# Mutations in a nanobody against a SnoaL-like domain-containing protein

The target was a SnoaL-like domain-containing protein from Pseudomonadota.

Target sequence: MLSRAFAEEFANDWLSAWNDRDIDRILSHYADDVVFHSPRIALVMENDATTVRGKKALQAYWTEALSRARSLFFAIDNVLVGSDAVTILYTNHREEKVAETFIFNEDGEVSLSIAAYGPA

Starting nanobody, numbered sequentially: EVQLLESGGGEVQPGGSLRLSCAASGFRIRFFSMSWYRQAPGKQREWVSHIYAFGSTEYAESVKGRFTISRDNAKNTLYLQMSSLRAEDTAVYYCARHTDYDPRDADVWGQGTLVTVKP

Co-folded model of the target and the binder:
Amino acid sequence: MLSRAFAEEFANDWLSAWNDRDIDRILSHYADDVVFHSPRIALVMENDATTVRGKKALQAYWTEALSRARSLFFAIDNVLVGSDAVTILYTNHREEKVAETFIFNEDGEVSLSIAAYGPA
Amino acid sequence: EVQLLESGGGEVQPGGSLRLSCAASGFRIRFFSMSWYRQAPGKQREWVSHIYAFGSTEYAESVKGRFTISRDNAKNTLYLQMSSLRAEDTAVYYCARHTDYDPRDADVWGQGTLVTVKP
């Protein structure tokens, strides 16, 4: 079980790292064996993948995504707290509503993450 | 069962140092804010120091610069390094886990460890 204090601290650091385009700080939250799901993986990597497995692959994916998003900015809308999960609700620079859910291992690293997008 | 167990208390001369430990079980301290409190004989329990989940720290003015709160998430243990100890630091020291709704509200307390600063 995780606390709301942890969830809010995580969300603030995570969003700040993205808004600073600090890939190393972003990745510092993630386990080596992380699994990430997003409908945008296929678009960014120009393939049919919906999943990225492992921190090295995630670094490659996000490096490419950042190169394509020159004006990236995430604005937090809310932080939702589950038993062992955090969902960050945020609005991106394209005005899309995003719900991103994070599952943490015992060491406080993200082992599973899922991004879901609202209507454009 | 959620438990906190303090250790490391004892007698020390003025100007001396001690390190207190607080072993947590039944939960992971990585996911919580944690604090130290103390209670001198005949006094109310007072807040000493606080560490947030991501490592930011706060200290009571009376101990600032002399005490350092830290944690080892792998060992699931909270610490208080005390230095430049004074007679007024004599107290039973308690570690506490904080609630989700107010970072000053503790919901789990240890049994305490006695620190005595004597001439």

All structures and binding outcomes here were computed, and none was measured.

## Round 1: F31L

The predicted verdict on F31L was a severely impaired binder. In CDR1, Phe31 had packed against target Leu2, Phe6, Phe104 and Gly108 while its backbone hydrogen-bonded to Ser3. With leucine, no reliable complex emerged, suggesting that this hydrophobic patch needed more than a smaller aliphatic side chain could supply.

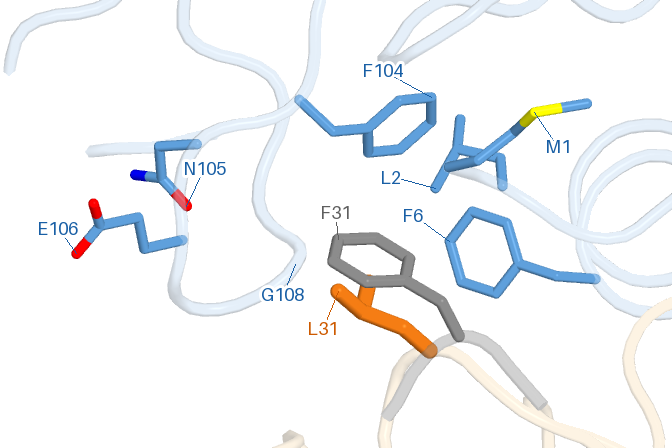
F31L near target Leu2, Phe6 and Phe104, with the old side chain gray, the new one orange and target residues blue. These views use one predicted model apiece and draw its polar contacts as dashes; some don't hold up in repeat predictions, and the text doesn't count them.

## Round 2: F31Y and F32L

Calculations indicated that F31Y with F32L strongly disfavored complex formation. The pair added a hydroxyl at position 31 and removed the neighboring ring that had rested on target Ser3. The nanobody could not be placed confidently, and neither mutation could be blamed alone.

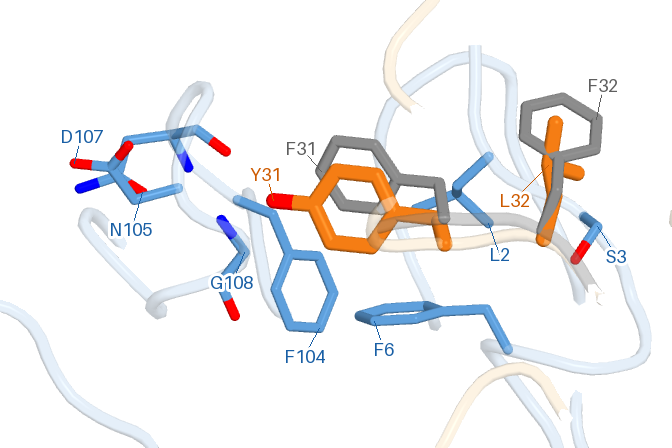
F31Y and F32L, superimposed on the earlier pose near target Leu2, Ser3 and Phe6.

## Round 3: R28Y

For R28Y, the result was a large loss of predicted binding relative to the starting design. Arg28 in CDR1 had only grazed target Glu106, yet the variant had no convincing binding mode. Lost charge attraction may have contributed, but so slight a contact did not explain the size of the effect.

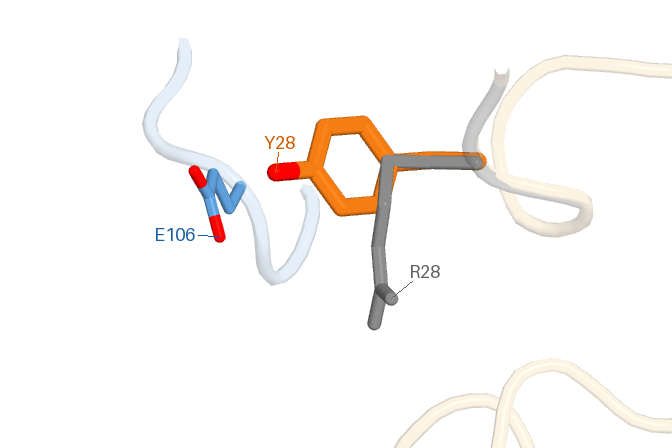
R28Y, superimposed on the earlier pose beside target Glu106.

## Round 4: F32E

F32E greatly weakened modelled binding. Binder Phe32 had packed against target Ser3, whereas glutamate left the complex poorly defined. A charged group was perhaps costly to shield from water where the ring had been.

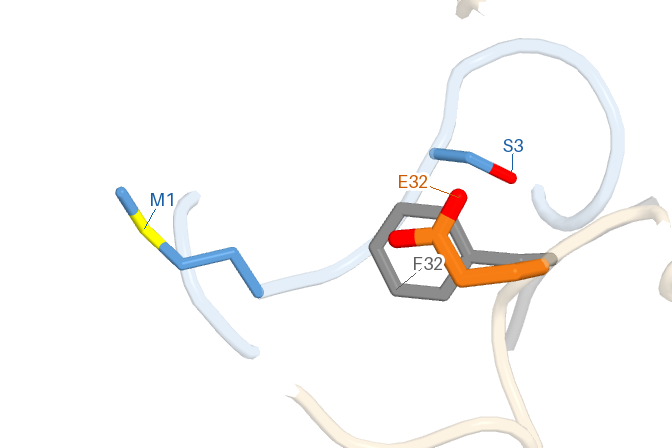
F32E beside target Met1 and Ser3.

## Round 5: F32Q and D100P

With F32Q and D100P, the predicted hold on the target became far looser. The pair removed the Phe32 ring along with CDR3 Asp100, which had packed against target Arg4 and hydrogen-bonded to its backbone. No dependable pose remained, and the two effects could not be separated.

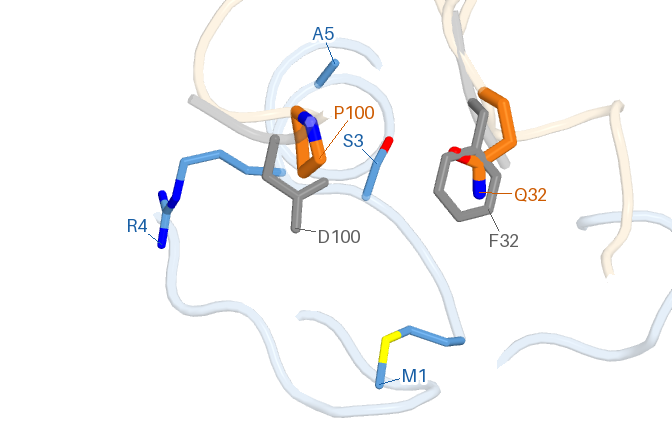
F32Q and D100P, overlaid on the earlier pose near target Met1, Ser3, Arg4 and Ala5.

## Round 6: A53P

The A53P variant was judged an improved binder in the predictions and became the best design so far. In CDR2, Ala53 had touched target Phe6 and made a backbone hydrogen bond to Glu9. Proline, which lacks an amide hydrogen, lost that bond but packed against both Ala5 and Phe6. The added packing and a stiffer loop plausibly outweighed the loss.

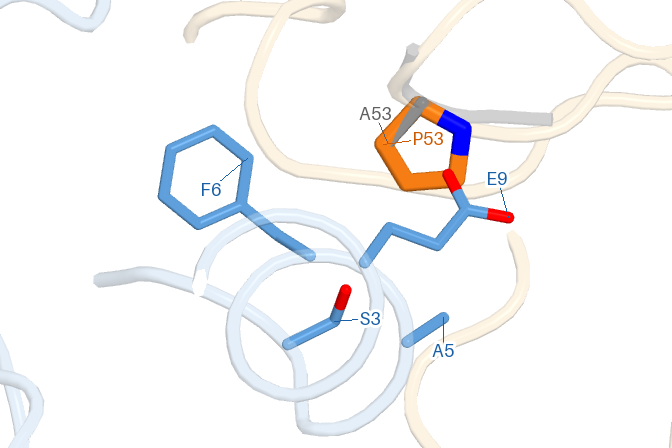
A53P among target Ser3, Ala5, Phe6 and Glu9.

## Round 7: R28N

Calculations indicated that R28N disfavored binding relative to the A53P design. Binder Arg28 now lay against target Glu106, which the shorter, neutral asparagine scarcely reached. Binder Phe31 also lost its Glu106 contact, and binder Arg30 shifted from target Phe6 to Asp107. Both substitutions at position 28 were consistent with a preference for a long, positive side chain near this acidic loop.

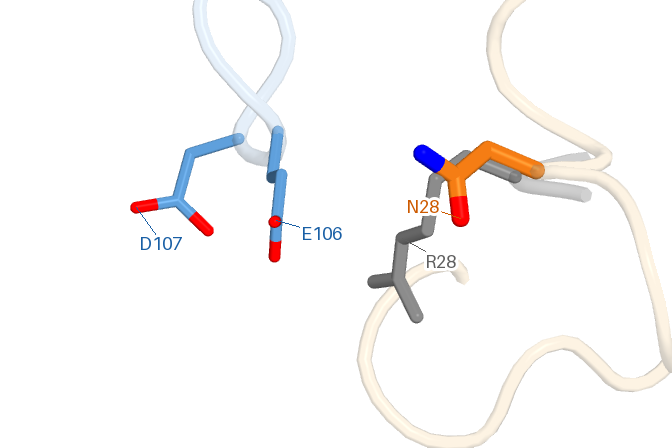
R28N beside target Glu106 and Asp107.

## Round 8: F32M and F54Y

Pairing F32M with F54Y gave a loss of predicted binding against the best design so far. Met32 kept the contact that Phe32 now made with target Met1 but lost Ser3. In CDR2, Tyr54 retained the phenylalanine's contacts and added a hydrogen bond to target His29. That bond did not rescue the pair, although either mutation could have caused the decline.

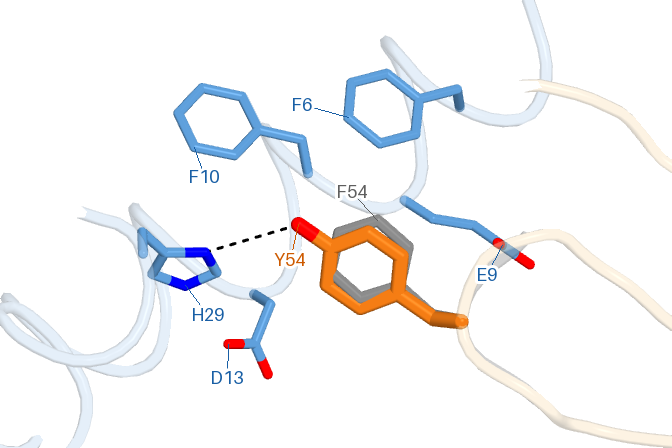
F54Y among target Phe6, Glu9, Phe10, Asp13 and His29.

## Round 9: F54G

What F54G did to computed binding was weaken it drastically. Binder Phe54 had packed against Phe6, Glu9, Phe10 and His29 on the target's helices, with a backbone hydrogen bond to Glu9. Glycine yielded no credible complex, probably because it emptied this largely aromatic site and loosened the loop.

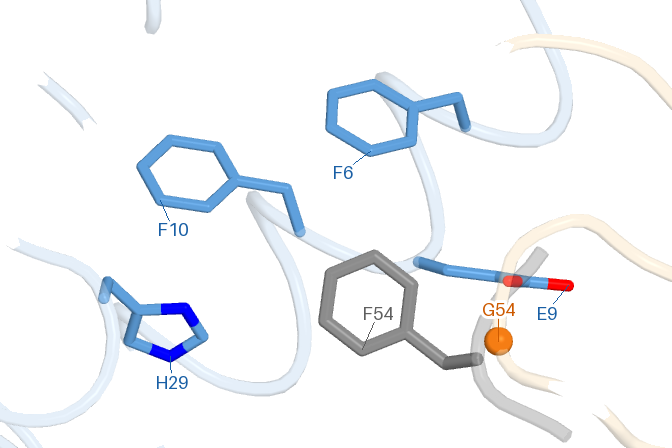
F54G facing target Phe6, Glu9, Phe10 and His29.

## Round 10: F31I and F32Y

The combination of F31I and F32Y made the modelled grip much looser. A branched aliphatic group replaced the ring lying against target Leu2, Phe6 and Phe104, while the ring beside Met1 and Ser3 gained a hydroxyl. The pose became uncertain, as with every replacement of Phe31, though F32Y may have contributed.

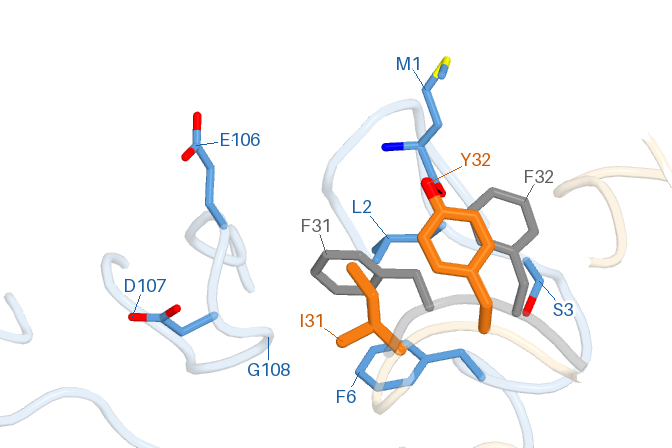
F31I and F32Y near target Met1, Leu2, Ser3 and Phe6.

## Round 11: P53M

The computed verdict on P53M was an impaired binder. Methionine kept the contacts with target Ala5 and Phe6, packed against Glu9 and restored the backbone bond to it. Despite further gains nearby, binder Phe31 lost its hydrogen bonds to target Ser3 and its packing against Phe104. The larger residue seemed to gain local contacts by unseating CDR1.

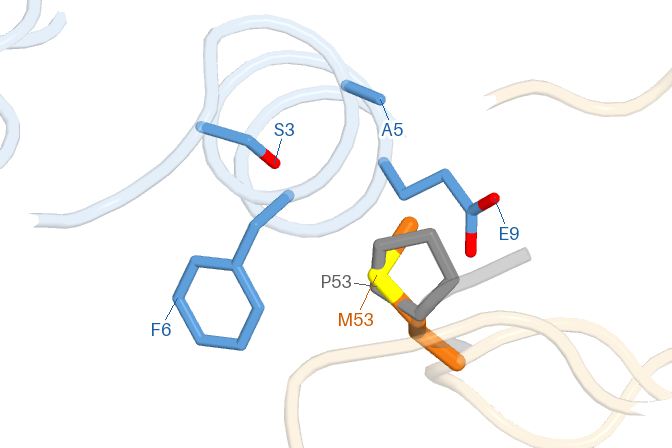
P53M among target Ser3, Ala5, Phe6 and Glu9.

## Round 12: Y101W

Calculations indicated that Y101W was roughly neutral toward complex formation, and it was not kept. Tyr101 in CDR3 had only brushed target Arg4, whereas tryptophan packed against Ala5 and Glu9 and hydrogen-bonded to Glu8. The contacts did not explain why no benefit followed.

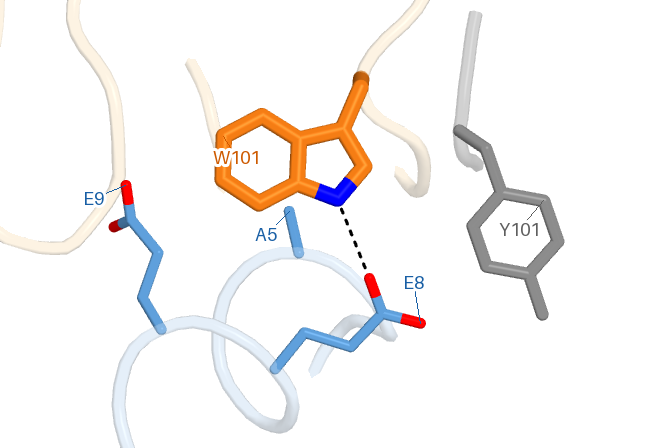
Y101W near target Ala5, Glu8 and Glu9, with the old binder overlaid on the new pose.

## Round 13: S33T and Y101R

For S33T with Y101R, predicted binding was about level with the best design so far, which was retained. Ser33 in CDR1 had lightly touched target Ser3 and Ala5, and threonine merely skimmed Ala5. Binder Arg101 found no lasting partner. Exchanging such marginal contacts apparently mattered little.

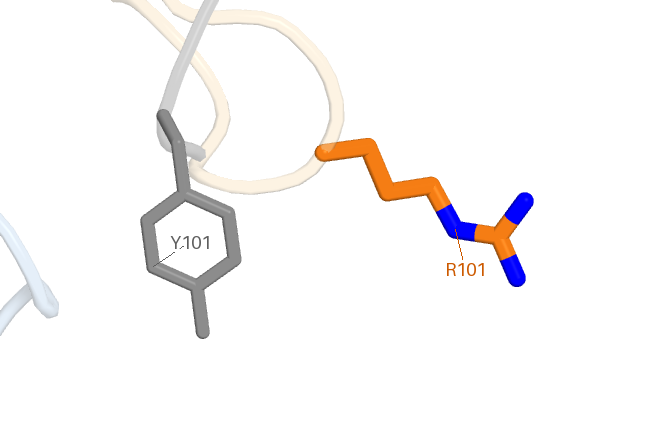
Y101R, with the old binder overlaid on the new pose and no target residue close enough to draw.

## Round 14: S33P and T99D

Together, S33P and T99D tightened the predicted hold, and both were carried forward. Each position had been only marginally in contact. Pro33 now packed against target Ala5, while Asp99 in CDR3 packed against Ser3, formed backbone-to-backbone hydrogen bonds with Arg4 and Ala5, and bonded to the Arg4 backbone through its side chain. Binder Tyr101 also gained packing and a hydrogen bond with target Glu9, while binder Arg30 left Phe6.

Aspartate suits the exposed amides at the start of a helix, and proline may have steadied CDR1, but neither mutation was tested alone.

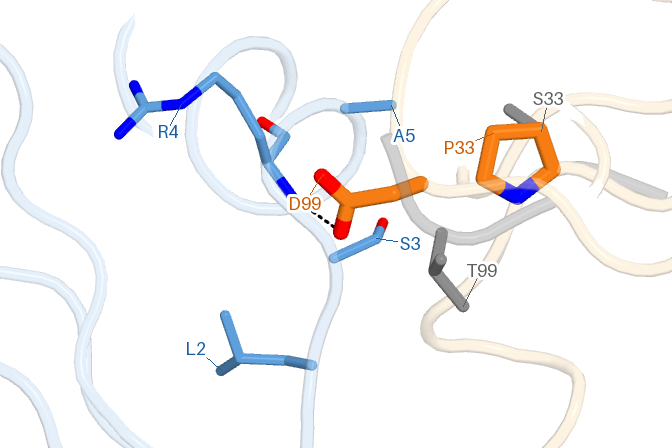
S33P and T99D beside target Leu2, Ser3, Arg4 and Ala5.

## Round 15: D100T

The D100T variant was predicted to be an improved binder and became the best design so far. By this stage, binder Asp100 only grazed target Arg4 and Ala5, and threonine only grazed Ala5, so contacts offered little explanation. Removing a negative charge next to the new Asp99 may have helped.

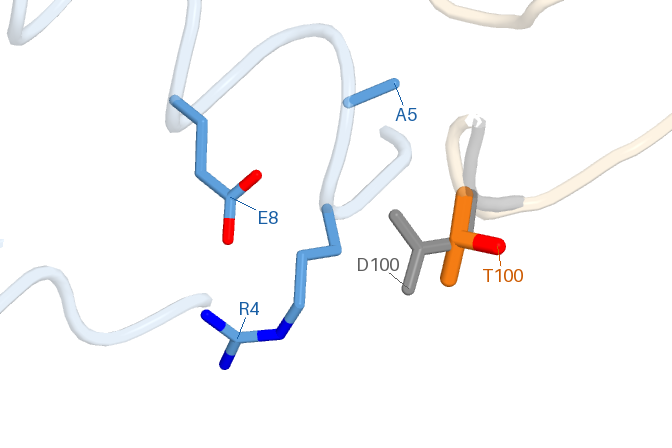
D100T near target Arg4, Ala5 and Glu8.

## Round 16: P53V

In the calculations, P53V disfavored complex formation. Valine preserved the packing against target Ala5 and Phe6, but neighboring binder Phe54 lost its backbone bond to Glu9 and its contact with His29. As with methionine, the losses appeared elsewhere, suggesting that proline helped position the binder's aromatic anchors.

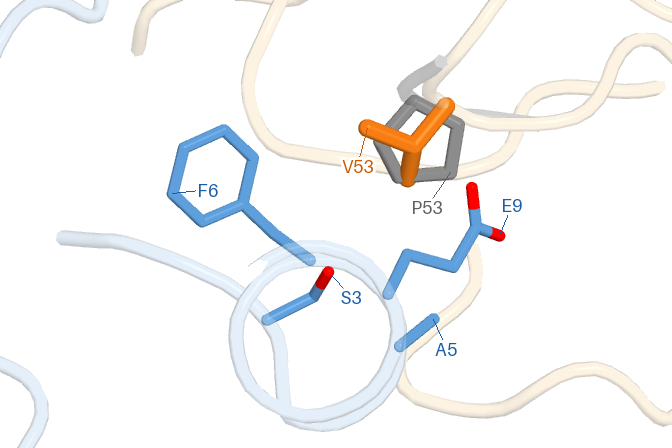
P53V among target Ser3, Ala5, Phe6 and Glu9.

## Round 17: Y101H

Y101H gave a gain in predicted binding over the best design so far and was kept. Like the tyrosine before it, histidine packed against target Ala5 and Glu9 and hydrogen-bonded to Glu9, but it also bonded to Glu8. Its compact ring, with two nitrogens, plausibly suited these adjacent carboxylates.

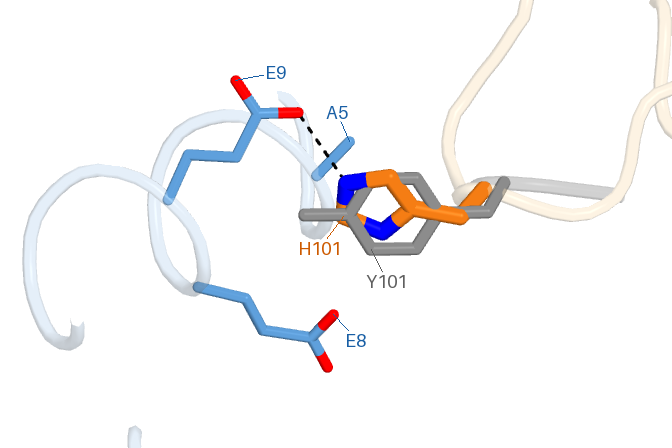
Y101H beside target Ala5, Glu8 and Glu9.

## The design carrying S33P, A53P, T99D, D100T and Y101H

The overall best design had a confidently modelled interface and was predicted to bind far better than the starting nanobody.

Final sequence: EVQLLESGGGEVQPGGSLRLSCAASGFRIRFFPMSWYRQAPGKQREWVSHIYPFGSTEYAESVKGRFTISRDNAKNTLYLQMSSLRAEDTAVYYCARHDTHDPRDADVWGQGTLVTVKP

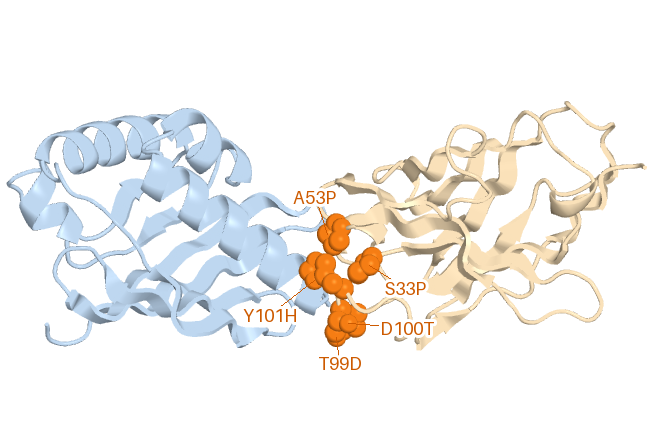
The final complex, with the target pale blue, the binder pale orange and side chains that differ from the start as orange spheres.

## What this target wants from a binder

The predictions favored two phenylalanine anchors on the binder: Phe31 against target Leu2, Phe6 and Phe104, and Phe54 against target Phe6, Glu9, Phe10 and His29. They also favored keeping Phe32 over the target's N-terminus and Arg28 near target Glu106.

Around these, proline was preferred at binder position 53, and Pro33 with Asp99 was favored as a pair at the start of the target's first helix. In that setting, the models preferred neutral threonine at position 100 and histidine at 101, hydrogen-bonding to target Glu8 and Glu9.

The predictions argued against replacing Phe31 or Arg28, placing an acid at position 32, stripping the ring from 54, or exchanging Pro53 for methionine or valine. Extra contacts alone did not ensure better predicted binding, particularly when an anchor lost its own.